# Designing a nanobody against DNA-deoxyinosine glycosylase

The target is DNA-deoxyinosine glycosylase from Flavobacterium.

Target sequence: MLKQALQPLIDNSTIILIMGTMAGEQSIAKQQYYANRGNLFWKILFAIFEEEFSTSYEDRKALVKKYNIGLWNVLKSCKREGSSDAKITEETINDFESLHKQFPNIKYVFFESKAAAKYFHKHTIPQEGITYITLPSTSGLNAGLTKTEKMEQWKAVAQAVFSKLEG

Starting nanobody, numbered sequentially along the chain: QVQLQESGGGLVQPGGSLRLSCAASGRTFSSYPMSWFRQAPGKEREFVAVAGRTANIKFYADSVQGRFTVSRDDAKNTVYLQMNSLKPEDTAVYYCAIRKSFAPRSDILYWGQGTQVTVSS

The two are predicted to dock like this:
């Protein structure tokens, strides 16, 4: 079945954009980023900012807004069986040229996984003046790194926040 | 009432090192993030580093990343700034601060008195 991307969680204050490949089934059903309970995304993001973890999507949206973080996905549409990025076919990408014109304060793009980075570079080129960094997937399917190891690499998000917002 | 006192400033040659200390008095600061800021003559005060409530959470301004290390010793109620590979542009009064929260541009609850660091031949 053709999957549709979530609406971007981005505004004029966004400096850091985090992009996954495409929303999983639970995220699409709930219309919430990283809704699968096995995904470490929110646990890691709250921890690297020393915020009290919450399962409330309103609190999660408040967290990313507080730290000038936007959320989107690389793919606009695709065919995928389940939530595995390995099963993606017939993909189209979101319009990043238009995004950066609308939100010119974005200076960092973090790919939530190697797959997200792969699809981005397959279909478009990096924009000048933006730093692109690939992070290990927070999906429960990524068994190659411990939670602690993933969190250590994800600290790069918070470092970028402090570099741009305090500096 | 909380008071912050920096020490360890002084004159150092380019490429040298200094370690700043900031001792807090009053209630423990272990519940608060701590920051270092600096102010050069004629410039606005700028962020240098933040140490979170846990020892593992530390972030830096781009201009000092890789050269400076912030740390804290909650038993001594003290925060430190190790400054290596110092450059003339690091010359400033350095202030420690207790932050209300970890958020960027968070309100500062208490400022230190400041310590002068001068990097010059």
């Amino acid at each position: 079945m053709l999957k549709q991307a979530l609406q971007p969680l981005i505004d004029n204050s966004t400096i850091i954009l985090i992009m996954g490949t495409m929303a999983g089934e639970q995220s699409i059903a709930k219309q919430q980023y990283y809704a699968n309970r096995g995904n470490l995304f929110w646990k890691i993001l709250f921890a690297i900012f020393e915020e009290e973890f919450s399962t409330s999507y309103e609190d999660r949206k408040a967290l990313v807004k507080k730290y000038n973080i936007g959320l989107w996905n690389v793919l606009k549409s695709c065919k995928r069986e389940g939530s595995s990025d390995a099963k993606i076919t017939e993909e189209t990408i979101n319009d990043f040229e238009s995004l950066h014109k609308q939100f010119p304060n974005i200076k960092y793009v973090f790919f939530e996984s190697k797959a997200a980075a792969k699809y981005f570079h397959k279909h478009t080129i990096p924009q000048e003046g933006i730093t692109y960094i690939t992070l290990p997937s927070t999906s429960g399917l990524n068994a190659g790194l411990t939670k602690t190891e993933k969190m250590e690499q994800w600290k790069a998000v918070a470092q970028a926040v402090f570099s741009k917002l305090e500096g | 009432q909380v008071q912050l006192q920096e020490s360890g400033g002084g004159l150092v040659q380019p490429g040298g090192s200094l370690r700043l200390s900031c001792a807090a008095s009053g209630r423990t600061f272990s519940s608060y993030p701590m920051s270092w800021f600096r102010q050069a003559p004629g410039k606005e005060r700028e962020f240098v580093a933040v140490a979170g409530r846990t020892a593992n959470i530390k972030f830096y301004a781009d201009s000092v990343q890789g050269r400076f290390t912030v740390s804290r010793d909650d038993a001594k109620n003290t925060v430190y700034l190790q400054m290596n590979s110092l450059k003339p542009e690091d010359t400033a009064v350095y202030y420690c601060a207790i932050r209300k929260s970890f958020a960027p541009r968070s309100d500062i609850l208490y400022w230190g008195q400041g310590t002068q660091v001068t990097v010059s031949s």

All structures and mutation effects here are inferred from computer predictions rather than measured.

## CDR2 and the target's C-terminal helix

Claim: the nanobody with V50→F and the incumbent, here the starting sequence, are expected to bind about equally. True or false?

Prediction: False; it binds worse. Both valine and phenylalanine rest against target F162. The larger ring finds no new partner and may crowd the site, although binder R105 gains a hydrogen bond to the backbone of target L165.

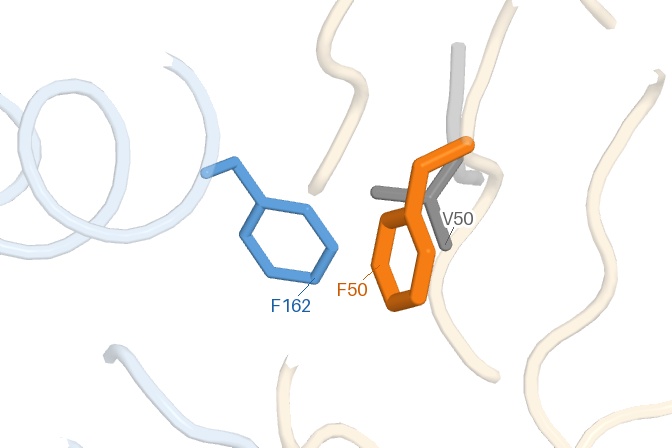
V50→F beside target F162, with the old side chain gray, the new one orange and the target blue. Dashes in these pictures mark polar contacts in a single prediction; the text goes by what most predictions agree on, which may be fewer bonds.

How is K58→V expected to affect the bound state?

Prediction: It is essentially unaltered, and the incumbent stays. Binder K58 only grazes target Q159, and valine makes no lasting contact, so this side chain probably contributes little.

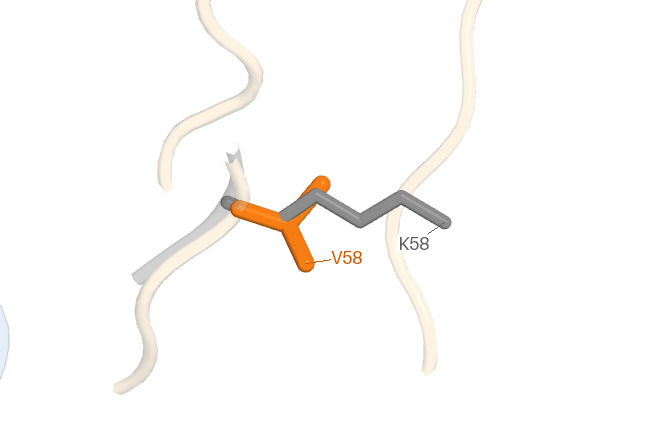
K58→V, with no target residue near enough to draw.

Is the G52→R design expected to keep, gain or lose binding?

Prediction: It likely loses a great deal. Binder G52 lightly brushes target E50, and the arginine design cannot be placed reliably on the target. There may be no room here for a long side chain, even one of complementary charge.

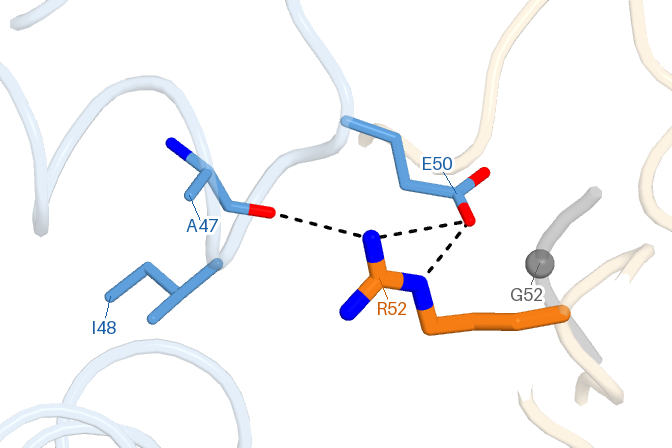
G52→R with target A47, I48 and E50.

What is the computed verdict on I57→L with F59→T: tighter, looser or the same?

Prediction: Much looser. In the incumbent, I57 lies against target E50, while F59 covers target K155, A158, Q159 and F162 along a helix. The new design has no dependable binding arrangement. Reshaping one side chain and shrinking the other could both disturb packing, but their effects cannot be separated.

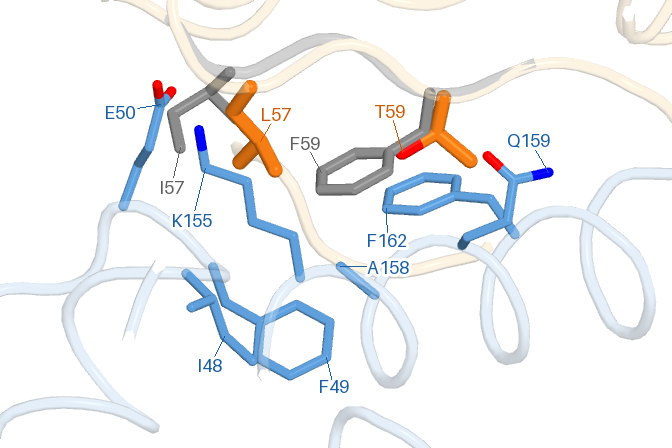
I57→L and F59→T with target residues including E50, K155 and F162.

## Around target F162 and E50

Relative to the incumbent, is the design with V50→F and R105→V modelled as tighter or looser?

Prediction: Looser. Binder F50 still meets target F162, but V105 lacks the backbone hydrogen bond that R105 makes to target E166. Binder R53 also loses its salt bridge to target E50, and binder F59 its contact with target K155. Since V50→F is unfavorable alone, the role of R105→V is uncertain.

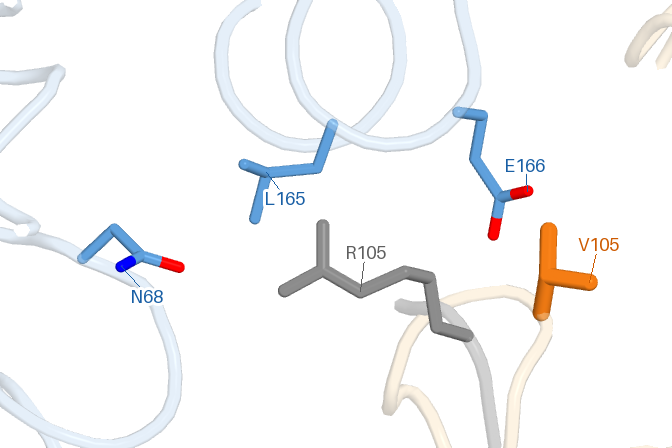
R105→V with target N68, L165 and E166.

Claim: the R53→D design matches the incumbent in predicted binding. True or false?

Prediction: False; it binds far worse. Binder R53 holds target E50 through a salt bridge, close packing and hydrogen bonds involving both backbones. With aspartate, no convincing complex emerges, plausibly because a short, repelling side chain replaces a long, attracting one.

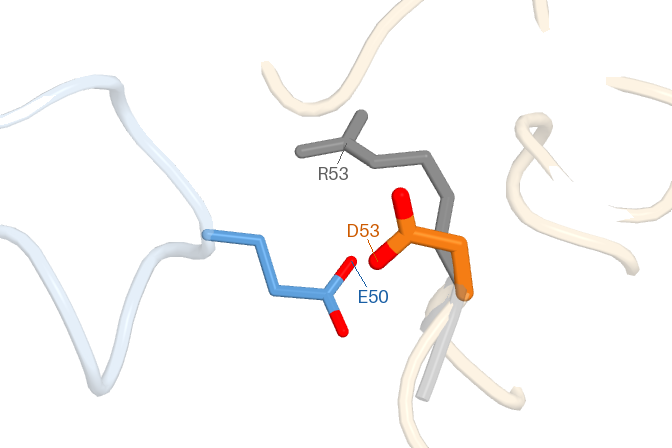
R53→D laid onto the earlier design's pose, beside target E50.

What is the expected impact of F59→L on the bound state?

Prediction: Little changes, and the mutation is not kept. Leucine preserves the contacts with target A158, Q159 and F162 but loses K155, while binder R105 gains a hydrogen bond to the backbone of target L165. A sizeable hydrophobic side chain seems sufficient here, with or without a ring.

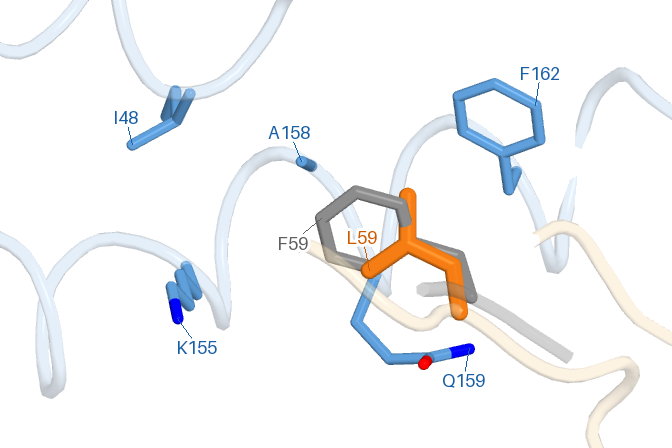
F59→L with target I48, K155, A158, Q159 and F162.

Should a design with R53→F and R105→H be expected to keep, gain or lose binding?

Prediction: A large loss is likely. The incumbent's R53 and R105 engage target E50 and E166 respectively, whereas the new design's placement is uncertain. Phenylalanine cannot form a salt bridge, which may matter, but neither mutation is isolated here.

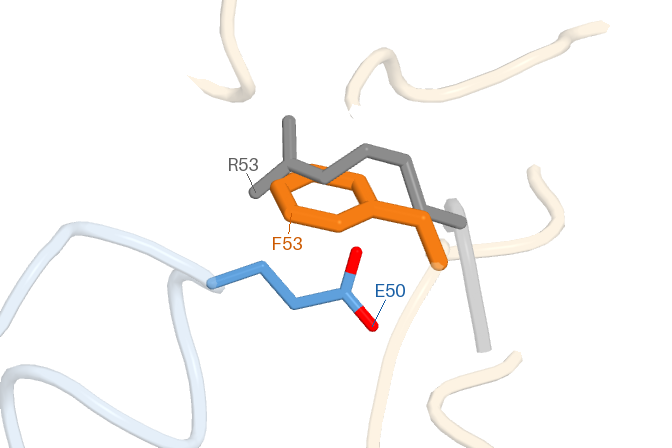
R53→F beside target E50.

Tighter, looser or the same: what is the modelled verdict on G52→E?

Prediction: Much looser. The binder's glycine just reaches target E50, and glutamate leaves no trustworthy model of the complex. Charge repulsion cannot be the whole story, since arginine also fares badly. Limited space or a backbone shape that needs glycine would fit both results.

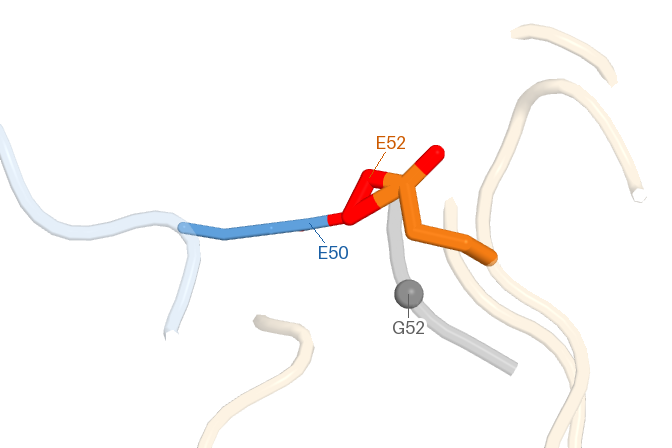
G52→E beside target E50.

Is the design combining V50→T and F102→Y predicted to be tighter or looser than the incumbent?

Prediction: Far looser. Binder V50 and F102 both press against target F162, and F102 also meets target F49. The new design has no well-defined position on the target. Each mutation adds a hydroxyl that may be costly to bury in this hydrophobic patch, and either could be responsible.

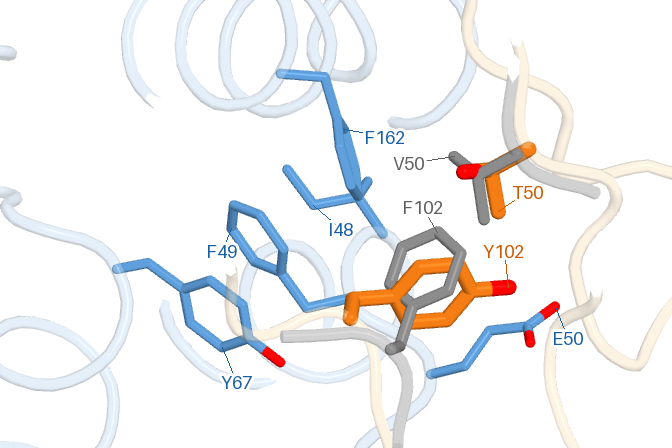
V50→T and F102→Y with target residues including F49, Y67 and F162.

## CDR2 between target K155 and E50

Claim: N56→S leaves predicted binding about equal to the incumbent's. True or false?

Prediction: False; this design binds better and becomes the incumbent. Asparagine and serine make the same backbone hydrogen bond to target K155, so the contacts do not explain the gain.

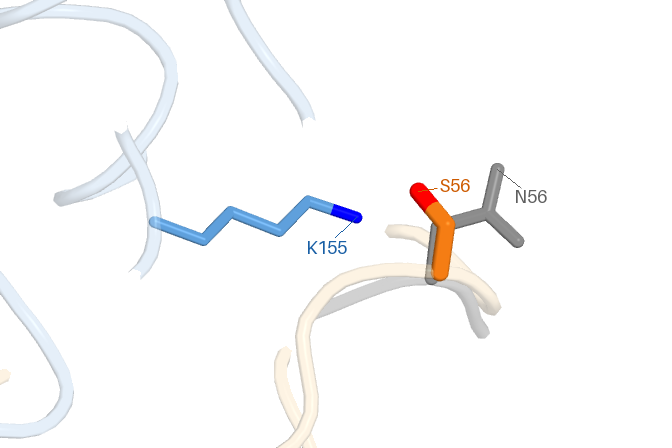
N56→S beside target K155.

How does I57→F affect the modelled bound state?

Prediction: It is strongly destabilised. Isoleucine leans on target E50, while phenylalanine also reaches target A47, I48 and K155. More contact need not mean a better fit: the ring may strain the surrounding interface, though the contacts alone do not show why.

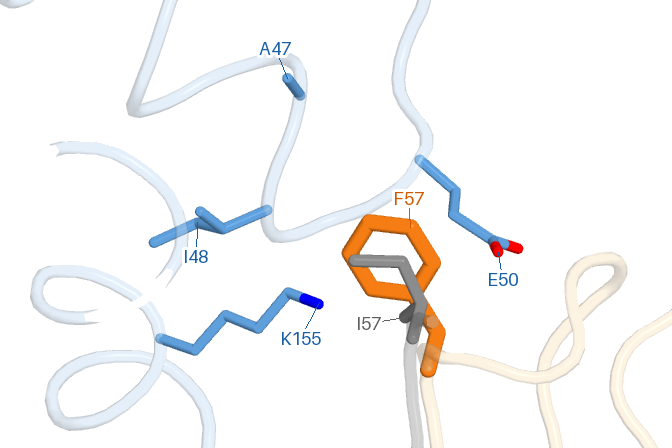
I57→F with target A47, I48, E50 and K155.

Would you expect R53→Y to keep, gain or lose binding?

Prediction: It likely loses heavily. Arginine forms a network of interactions with target E50, whereas the tyrosine design settles into no reliable arrangement. Tyrosine can donate a hydrogen bond, but that apparently cannot replace a flexible, positively charged side chain.

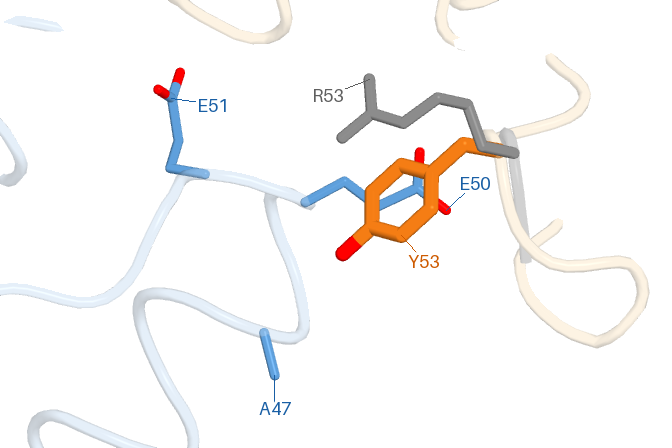
R53→Y laid onto the earlier design's pose, with target A47, E50 and E51.

## CDR3 and CDR2 around target F49 to E51

What is the computed verdict on F102→L: tighter, looser or the same?

Prediction: Tighter, so the mutation joins N56→S in the incumbent. Phenylalanine contacts target F49, E50, Y67 and F162, and leucine keeps all but Y67. A smaller side chain that remains hydrophobic may fit more comfortably against the target's aromatic rings.

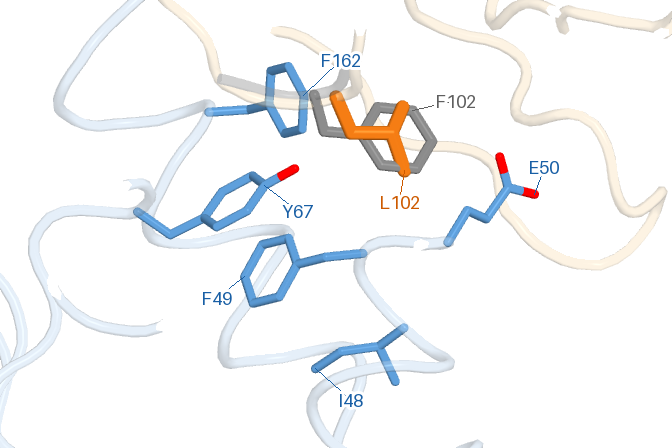
F102→L with target I48, F49, E50, Y67 and F162.

Compared with the incumbent, is the design with I57→E and S101→T expected to be tighter or looser?

Prediction: Far looser. In this incumbent, I57 nestles against target I48, E50 and K155. Glutamate retains only E50, bringing negative charges together. Binder S101 skims target E51, K66 and Y67, while threonine has no persistent contact. Repulsion is a plausible cause, although the mutations are not tested separately.

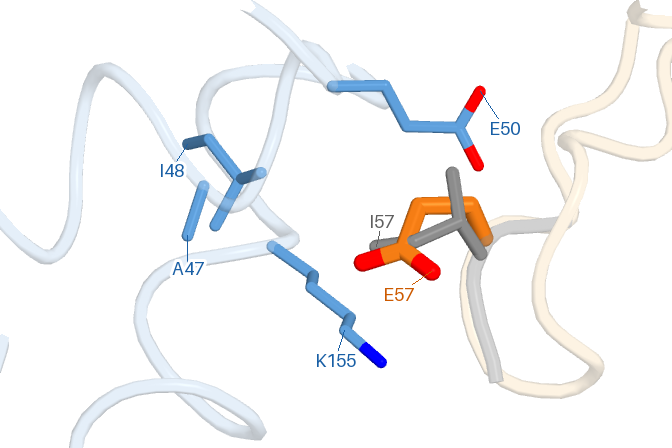
I57→E with target A47, I48, E50 and K155.

Claim: the design with T54→S and S101→E is predicted to bind about as well as the incumbent. True or false?

Prediction: False; it binds better, and both mutations enter the incumbent. Binder S54 keeps the backbone hydrogen bond to target E50 but loses threonine's side-chain bond. Binder E101 replaces serine's faint contacts with a salt bridge to target K66, despite the like charge of target E51 nearby.

Elsewhere, binder Q65 now meets target Q159, binder R105 picks up hydrogen bonds to target L165 and E166, and binder A103 leaves target K66. The salt bridge may help, but neither mutation can take sole credit.

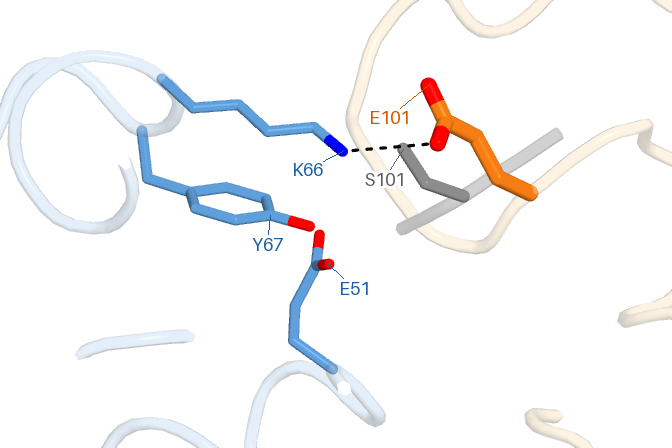
S101→E with target E51, K66 and Y67.

How would you characterise the expected impact of R53→L on the bound state?

Prediction: It is destabilised, and the incumbent stays. Leucine retains packing and a backbone hydrogen bond with target E50, but loses the salt bridge and the hydrogen bond to that residue's backbone. Binder F59 also slips off target K155. Packing alone appears unable to replace arginine's polar interactions.

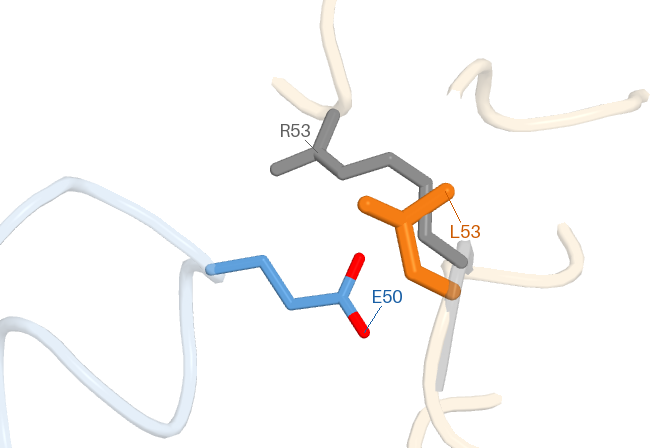
R53→L beside target E50.

## The whole interface

The best design carries T54→S, N56→S, S101→E and F102→L. It is predicted to bind far better than the starting nanobody, with a confidently modelled interface.

Final sequence: QVQLQESGGGLVQPGGSLRLSCAASGRTFSSYPMSWFRQAPGKEREFVAVAGRSASIKFYADSVQGRFTVSRDDAKNTVYLQMNSLKPEDTAVYYCAIRKELAPRSDILYWGQGTQVTVSS

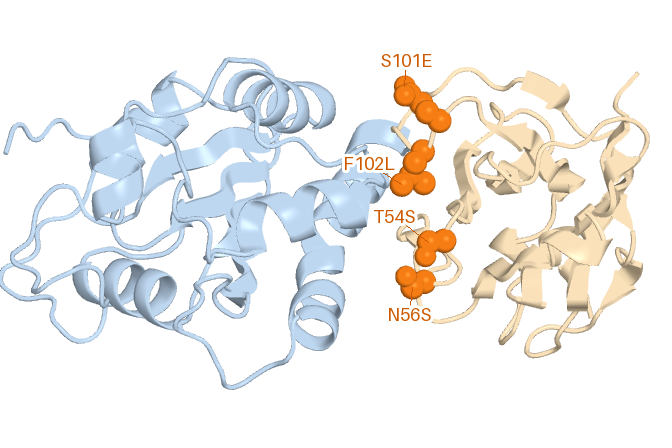
The final complex, with the target pale blue, the binder pale orange and the mutated side chains as orange spheres.

At the target's acidic E50 loop, the predictions favor a binder with arginine at 53, glycine at 52 and isoleucine at 57. Around target F162, they favor hydrophobic side chains of suitable size: valine at 50, leucine at 102, and phenylalanine or leucine at 59. Binder F47 and P104 also line this patch, and binder R99 pairs with target E166, though these positions are untested.

The predictions also favor serine at binder position 56, and serine at 54 together with a glutamate at 101 that reaches target K66. They argue against long side chains at binder position 52, removing the positive charge at 53, and phenylalanine at 50 or 57. Less certainly, because the evidence comes from paired mutations, they disfavor an acid at 57 and hydroxyl groups at 50 and 102.